A site that mixes aromatic rings with charged groups sets a binder two tasks at once: covering nonpolar surface, and compensating any charge it strips of water. The target here, a DUF995 domain-containing protein from Paracoccaceae, presents such a site. Its strands carry tryptophan, phenylalanine, arginine and lysine, and the adjoining loops are rich in carboxylates. All structures and outcomes described here come from computation, not experiment.

The target sequence is: MRALVALALLPGSALAETPLSAAEFEARSTGRTMTYARDGAVWGREQYLADRRVIWAFEGEACKYGAWQEPQPGLICFAYDDAPQDPSCWRFFDRSGKLFAQSEAAPEAGMLAVVEETPKGMVCGGLGA

The starting binder is a nanobody of 125 residues: QVQLVESGGGSVQAGGSLRLSCAASGQFLKFNLVGWFRQAPGKEREGVAALRIIDGKTYYADSVKGRFTVSLDNAKNTVYLQMNSLKPEDTALYYCAAARKPGFFTFDEGKYDYWGQGTQVTVSA

In silico complex, binder last:
Amino acid sequence: MRALVALALLPGSALAETPLSAAEFEARSTGRTMTYARDGAVWGREQYLADRRVIWAFEGEACKYGAWQEPQPGLICFAYDDAPQDPSCWRFFDRSGKLFAQSEAAPEAGMLAVVEETPKGMVCGGLGA
Amino acid sequence: QVQLVESGGGSVQAGGSLRLSCAASGQFLKFNLVGWFRQAPGKEREGVAALRIIDGKTYYADSVKGRFTVSLDNAKNTVYLQMNSLKPEDTALYYCAAARKPGFFTFDEGKYDYWGQGTQVTVSA
Repeated sequence: MRALVALALLPGSALAETPLSAAEFEARSTGRTMTYARDGAVWGREQYLADRRVIWAFEGEACKYGAWQEPQPGLICFAYDDAPQDPSCWRFFDRSGKLFAQSEAAPEAGMLAVVEETPKGMVCGGLGA
Repeated sequence: QVQLVESGGGSVQAGGSLRLSCAASGQFLKFNLVGWFRQAPGKEREGVAALRIIDGKTYYADSVKGRFTVSLDNAKNTVYLQMNSLKPEDTALYYCAAARKPGFFTFDEGKYDYWGQGTQVTVSA
């Protein structure tokens, strides 16, 4: 019986996962609208615009407009215009091309997963038909 | 069906503190929002504090900002409302409520699916 398995260099996925930098996140996100899910249920959608601007909407709700910054390496913080002094900070992980977001403030609550991406913009304000 | 049970109410002198607890038959980490509401005699029920589970954000009514703190102790599966610098106008029946559906609706009572029976807080002058 061969005791040694193949020399598999472990993919860098297990214990020392590094979050995306701002540059990596910007390149990954800008120009896309991403649908986030929690435990398989759609949470909301975010459109990523130039200049780190964003449009966010929970499922079935009106859009919020904001921007993101990187106040510390690997920490992506979103501030929306309805609460500009109350940023929400996340670490993003790319796992084989799939993007996950973990909250800095509540890491034990799990992650949001990006379950759909499209280059199409969001439709905001139900009156815009 | 999730059941919520509040505890920790009681009587206290103005300026004092109380900590309310909310226990659940299911895991709080599975909710979107957990909120505290209160109803004083002869008044409409009002939102006091809310906690968004996925990112830990907290929200407070203006009347309690700086005095009240909502938190989750995940190890005990218990949500707390720490109430400091209590005033007679804080006297009310306090309810814990929880919502599973995604969205941000901090104090929109109609969006909360599960409610406790309430615990009385009485603050004397």

Residues are numbered sequentially along each chain, without an antibody numbering scheme. At the start, the binder's CDR1 lies against target Arg38, Asp39, Glu108 and Ala109, CDR2 reaches Trp43, Trp90 and Asp86, and CDR3 meets Trp43, Phe58 and Glu61. Each round makes replacements in the parent, the best design so far.

Round 1 makes K30R in CDR1, where the lysine forms a salt bridge with target Asp39. Predicted affinity is retained at about the parent's level. The arginine only grazes Asp39, and the binder's framework Asn74 leaves target Glu108, which suggests that neither contact contributes much. The parent stays.

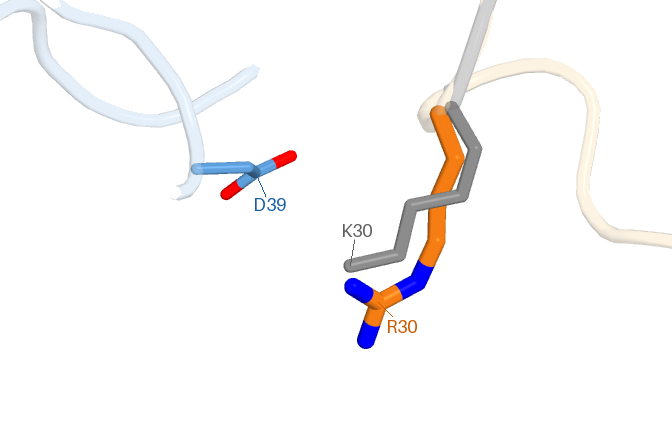
K30R beside target Asp39, with the old side chain in gray, the new one in orange and target residues in blue. In every panel, a dashed line is a polar contact in that particular model; some don't hold up in repeat predictions, and the text doesn't count them.

Round 2 makes L29G, removing a CDR1 side chain that rests on target Glu108 and Ala109 while its backbone hydrogen-bonds to Arg38. The outcome is a large predicted loss of binding. No reliable pose emerges, so the cause can only be inferred: glycine gives up the packing and may leave the loop too flexible.

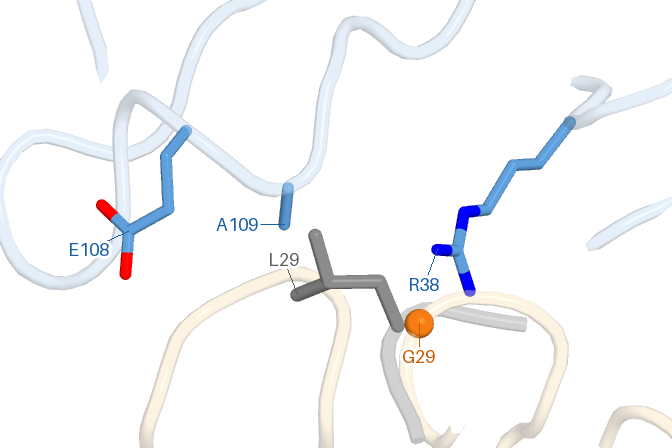
L29G with target Arg38, Glu108 and Ala109.

Round 3 makes K57Y in CDR2. The lysine pairs with target Asp86, hydrogen-bonds to the backbone of Asp86 and Pro87, and lies against Ser88. Grafting this replacement onto the parent loosens its modelled grip. Tyrosine keeps only packing against Asp86, probably because a neutral phenol cannot stand in for an ammonium group among carboxylate and carbonyl oxygens.

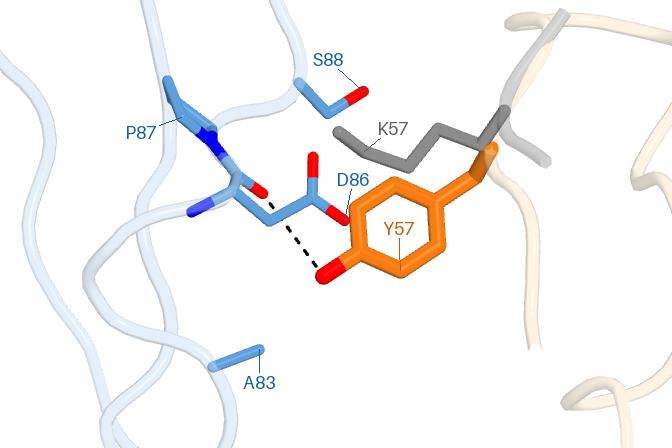
K57Y with target Asp86, Pro87 and Ser88.

Round 4 makes I54M, at a CDR2 residue nestled among target Arg38, Trp43, Trp90, Ala109 and Leu112. With it in place, the nanobody is predicted to bind better. Methionine keeps these neighbors and adds target Met111, its longer, unbranched chain apparently fitting this largely nonpolar pocket more fully. Binder Arg52 also gains contact with target Phe58, while binder Lys30 loses its salt bridge. I54M is carried forward.

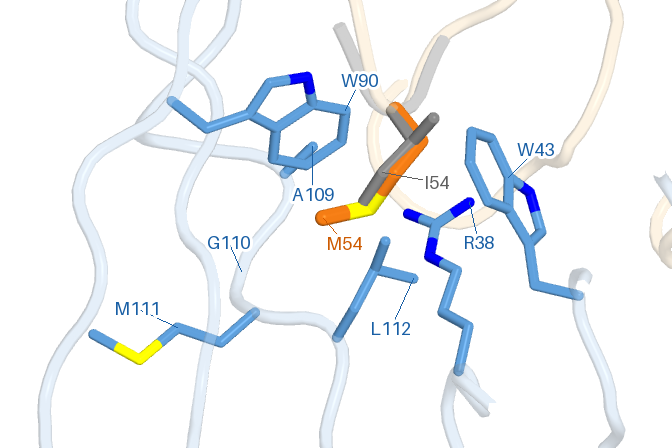
I54M among target Arg38, Trp43, Trp90, Ala109, Met111 and Leu112.

Round 5 combines L29F, D55V and K57S. Binder Leu29 rests on target Glu108 and Ala109, Asp55 of CDR2 lies against target Trp90, and Lys57 pairs with target Asp86. Computed affinity is diminished relative to the parent. Phenylalanine preserves the leucine's contacts, valine turns to target Trp43 and Phe58, and serine scarcely reaches Asp86. Binder Arg52 gains a salt bridge to target Glu61, but Met54 loses target Met111. Losing the lysine is a plausible cause, as in round 3, though the replacements cannot be separated.

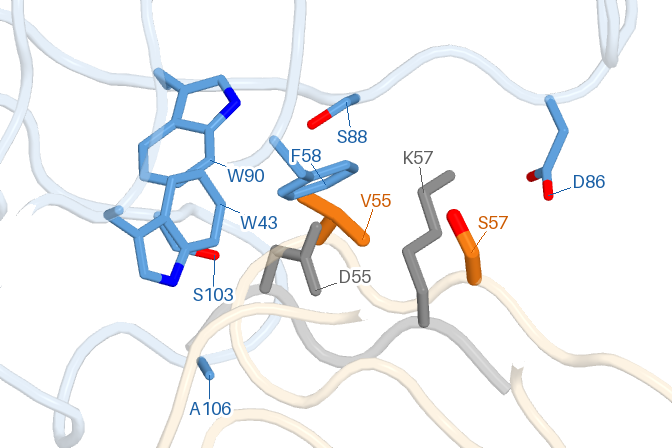
D55V and K57S with target Trp43, Phe58, Asp86 and Trp90.

Round 6 makes I53T in CDR2, where isoleucine only brushes target Arg38, Ala106 and Ala109. The outcome is a predicted gain in binding. Threonine hydrogen-bonds to Arg38, so the benefit likely comes from giving the guanidinium group a partner while keeping a β-branched shape. I53T joins the parent.

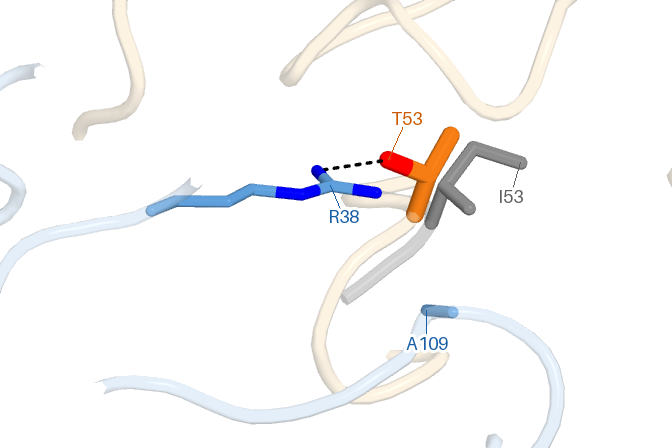
I53T with target Arg38 and Ala109.

Round 7 combines F31Y, D55H and G103Y, one in each CDR. The backbone of Phe31 bonds to target Arg38, Asp55 touches target Trp90, and Gly103 skims target Phe58 and Glu61. Grafting the set onto the parent greatly loosens its predicted grip. The complex cannot be modelled with confidence. A tyrosine in place of glycine might crowd the interface, but no single replacement can be blamed.

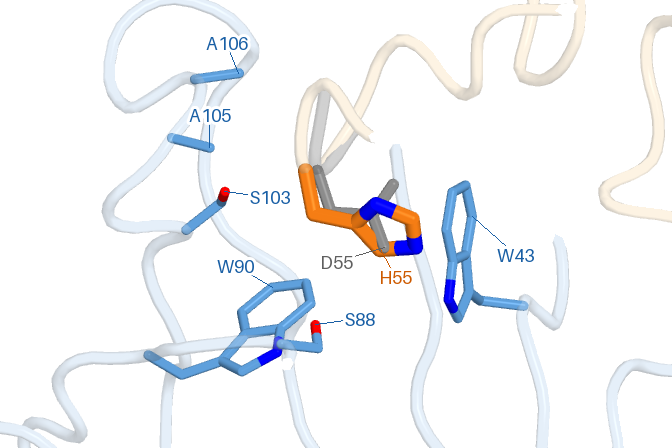
D55H with target Trp43, Ser88, Trp90 and Ser103.

Round 8 makes N32P in CDR1, where the parent's asparagine hydrogen-bonds to target Arg38 and Trp43. With proline in place, the nanobody is expected to bind far worse. The ring touches Trp43 but forms neither bond. Binder Thr53 also loses its bond to Arg38, and Met54 its contact with target Trp90, suggesting that proline's backbone constraint disturbs the neighboring loop too.

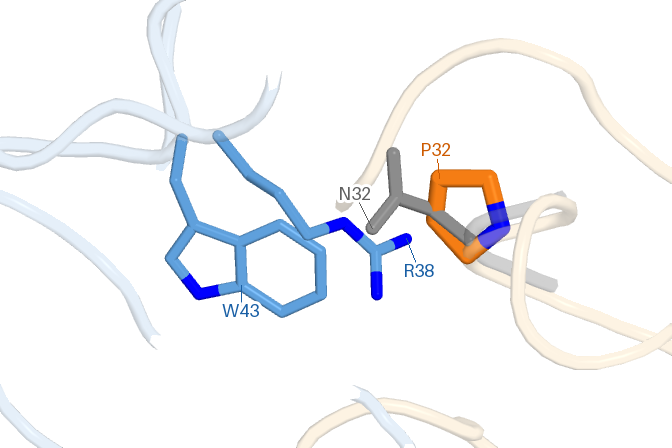
N32P with target Arg38 and Trp43.

Round 9 makes D55E, lengthening the acidic side chain that lies against target Trp90. Predicted affinity is essentially retained, and the parent stays. Glutamate adds packing against target Trp43, and the backbone at binder positions 54 and 55 bonds to target Ser103. Binder Arg52 and Asn74, however, lose target Trp43 and Glu108 respectively, so gains and losses may cancel.

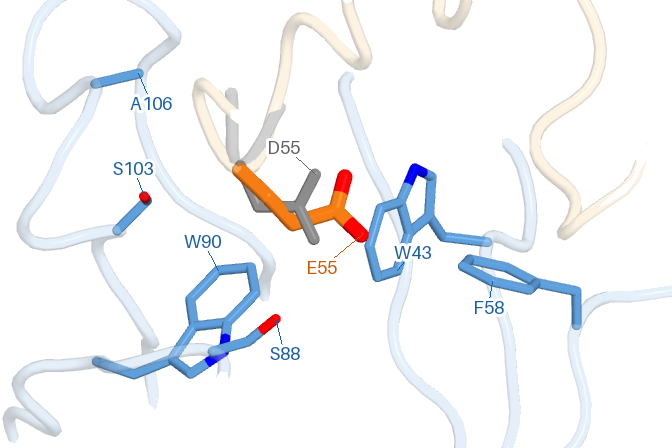
D55E with target Trp43, Trp90 and Ser103.

Round 10 makes M54F, in the pocket lined by target Arg38, Trp43, Trp90, Ala109, Met111 and Leu112. The outcome is a large loss of computed binding. The pose shifts, and phenylalanine settles against target Trp56, Phe58, Ser88 and Trp90. Binder Arg52 finds target Asp86, but Leu29 and Asn32 in CDR1 lose their bonds to Arg38. The rigid ring probably cannot fit where the aliphatic chains do.

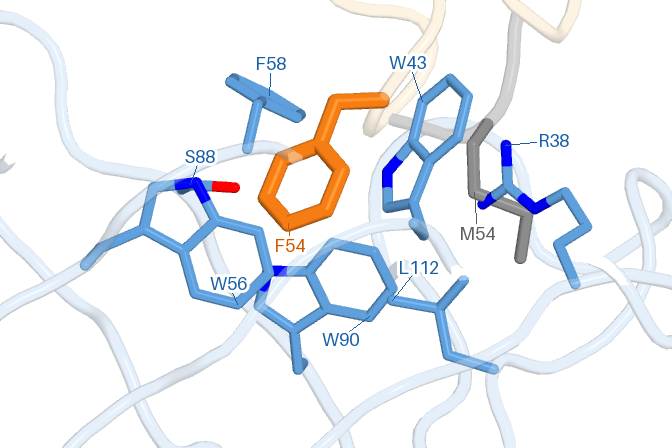
M54F with target Arg38, Trp43, Trp56, Phe58 and Trp90.

Round 11 combines N32G, T53Y and F105L. Binder Asn32 bonds to target Arg38 and Trp43, Thr53 also bonds to Arg38, and Phe105 of CDR3 has slight contact with target Glu61. Together the replacements loosen the parent's modelled grip. Glycine and leucine make no lasting contact, and tyrosine rests on target Ala109. Along the binder's CDR1, the backbone bond to Arg38 passes from Leu29 to Lys30. The lost side-chain hydrogen bonds may explain the decline, though no replacement is tested alone.

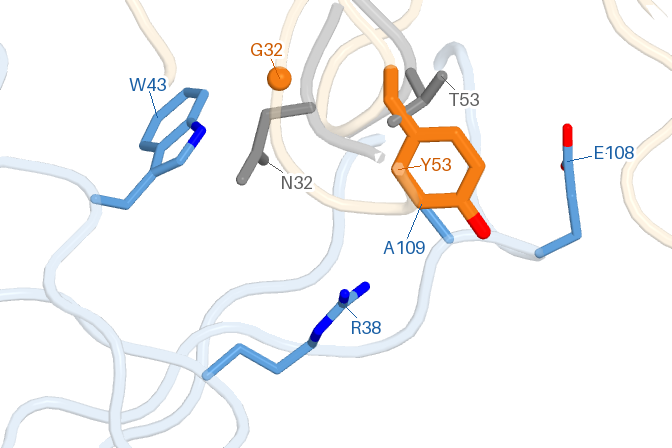
T53Y and N32G with target Arg38, Trp43, Glu108 and Ala109.

Round 12 makes K111H in CDR3, where the lysine forms a salt bridge with target Glu61. With histidine in place, predicted binding is far worse. Shorter and mostly neutral, it hardly reaches Glu61, while binder Arg52 and Pro102 lose target Trp43 and Phe58 respectively. The ion pair may help hold these residues against the aromatic surface.

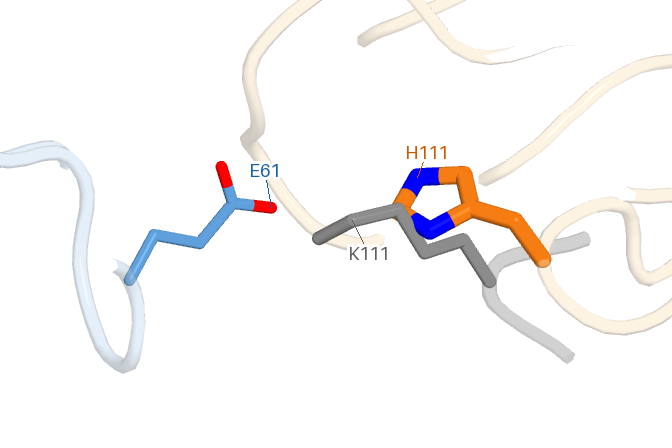
K111H with target Glu61.

Round 13 makes G56P, at a CDR2 glycine in faint contact with target Ala106. Modelled affinity is diminished. Proline gains packing against target Ala105 and Ala106, yet binder Arg52, Lys57 and Asn74 lose theirs against target Trp43, Ser88 and Glu108. Glycine likely permits a turn geometry that proline cannot adopt.

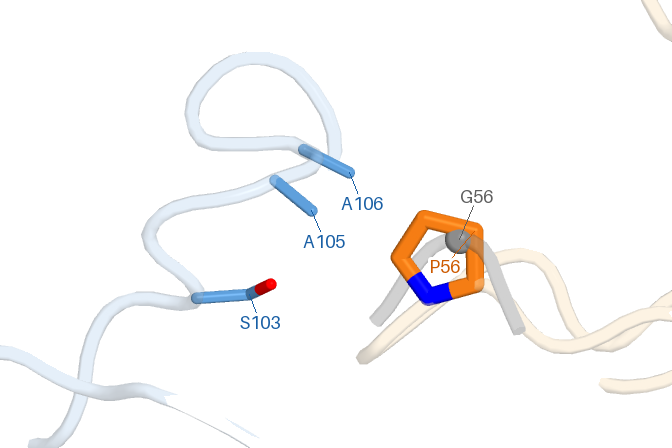
G56P with target Ser103, Ala105 and Ala106.

Round 14 makes P102G in CDR3, where proline lies against target Trp43 and Phe58. The outcome is a large predicted loss of binding. Glycine leaves both rings and merely grazes target Glu61. Its loop neighbors find new contacts, but binder Asn32 and Arg52 lose interactions with Trp43, and Thr53 its bond to target Arg38. Proline probably both covers the aromatic surface and stiffens the loop.

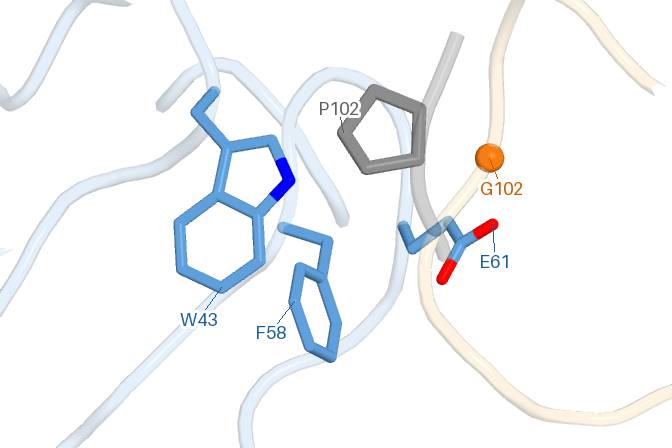
P102G with target Trp43, Phe58 and Glu61.

Round 15 combines K30I, D55E and K111E. Binder Lys30 now only brushes target Asp39, Asp55 touches target Trp90, and Lys111 pairs with target Glu61. Grafting these onto the parent sharply weakens its predicted grip, and no dependable pose is found. Since D55E alone is tolerated, suspicion falls on the lost lysines, particularly the charge reversal beside Glu61, but this remains an inference.

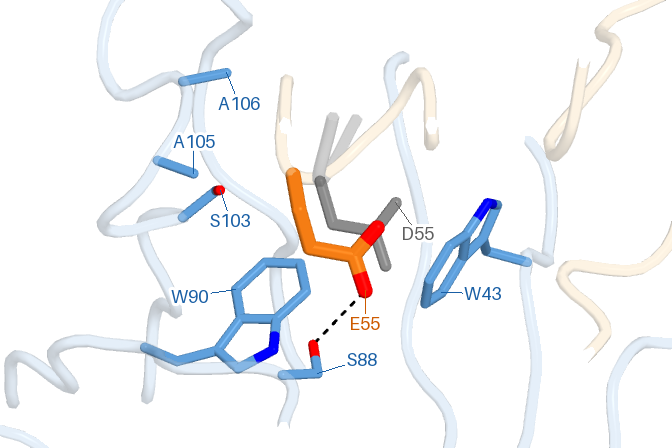
D55E with target Trp43, Ser88, Trp90 and Ser103.

Round 16 combines L29I, K30R and F104D. Binder Leu29 contacts target Arg38, Glu108 and Ala109, and Lys30 brushes target Asp39. Phe104 of CDR3 lies against target Trp56, Phe58 and Lys64, with a backbone bond to Glu61. With all three in place, the nanobody is predicted to bind better, and they are kept.

Isoleucine preserves the leucine's contacts. Arginine forms a salt bridge with Asp39 and bonds to the backbone of Ala109, while aspartate keeps the Phe58 and Glu61 contacts and pairs with Lys64. The gains apparently outweigh the lost hydrogen bonds of binder Asn32 and Asn74, as well as the approach of like charges: Arg30 to target Arg38, and Asp104 to target Glu61 and Asp82. K30R alone makes little difference in the earlier parent, and the credit belongs to the set.

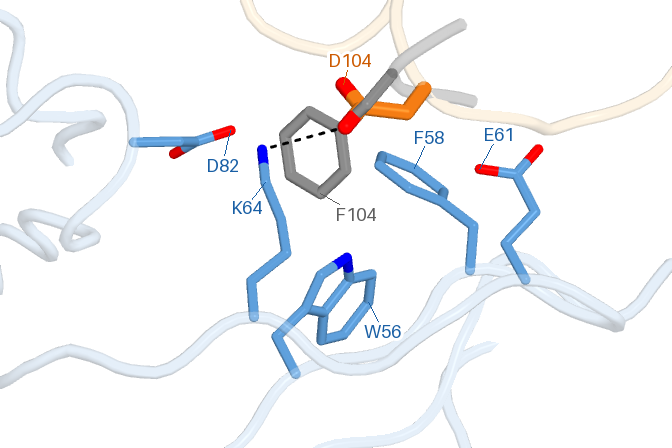
F104D with target Trp56, Phe58, Glu61, Lys64 and Asp82.

The best design overall carries L29I, K30R, I53T, I54M and F104D. It is predicted to bind far better than the starting nanobody, and its interface is modelled with confidence.

Its sequence is: QVQLVESGGGSVQAGGSLRLSCAASGQFIRFNLVGWFRQAPGKEREGVAALRTMDGKTYYADSVKGRFTVSLDNAKNTVYLQMNSLKPEDTALYYCAAARKPGDFTFDEGKYDYWGQGTQVTVSA

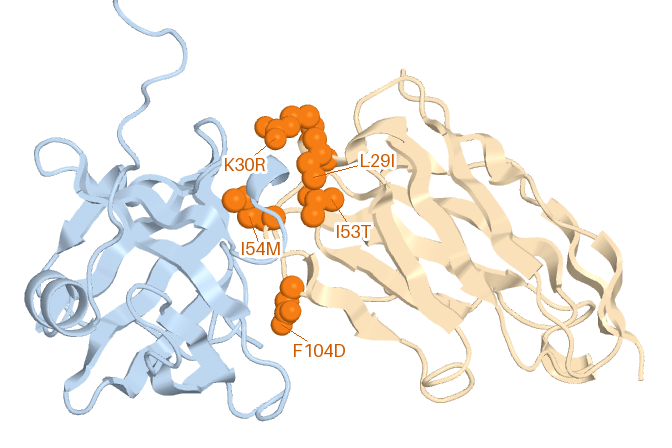
The whole final complex, with the target in pale blue, the binder in pale orange and the side chains that differ from the start as orange spheres.

The predictions favor a binder that fills the pocket by target Trp43 and Trp90 with a flexible nonpolar chain, methionine at position 54, and covers Trp43 with proline at 102. Around this core they favor polar partners: threonine at 53 for target Arg38, lysine at 57 for target Asp86, and lysine at 111, although its salt bridge to target Glu61 is not among the final design's main contacts. Position 29 suits a substantial aliphatic side chain, with the CDR1 backbone bonded to Arg38. Arginine at 30 and aspartate at 104, facing target Asp39 and Lys64, are supported only together with isoleucine at 29, while position 55 accepts either acid.

The predictions disfavor phenylalanine at 54, glycine at 29 or 102, proline at 32 or 56, and removal of the lysines at 57 and 111. On this target, a new contact seems to help most when the loops stay seated around Arg38 and the aromatic core.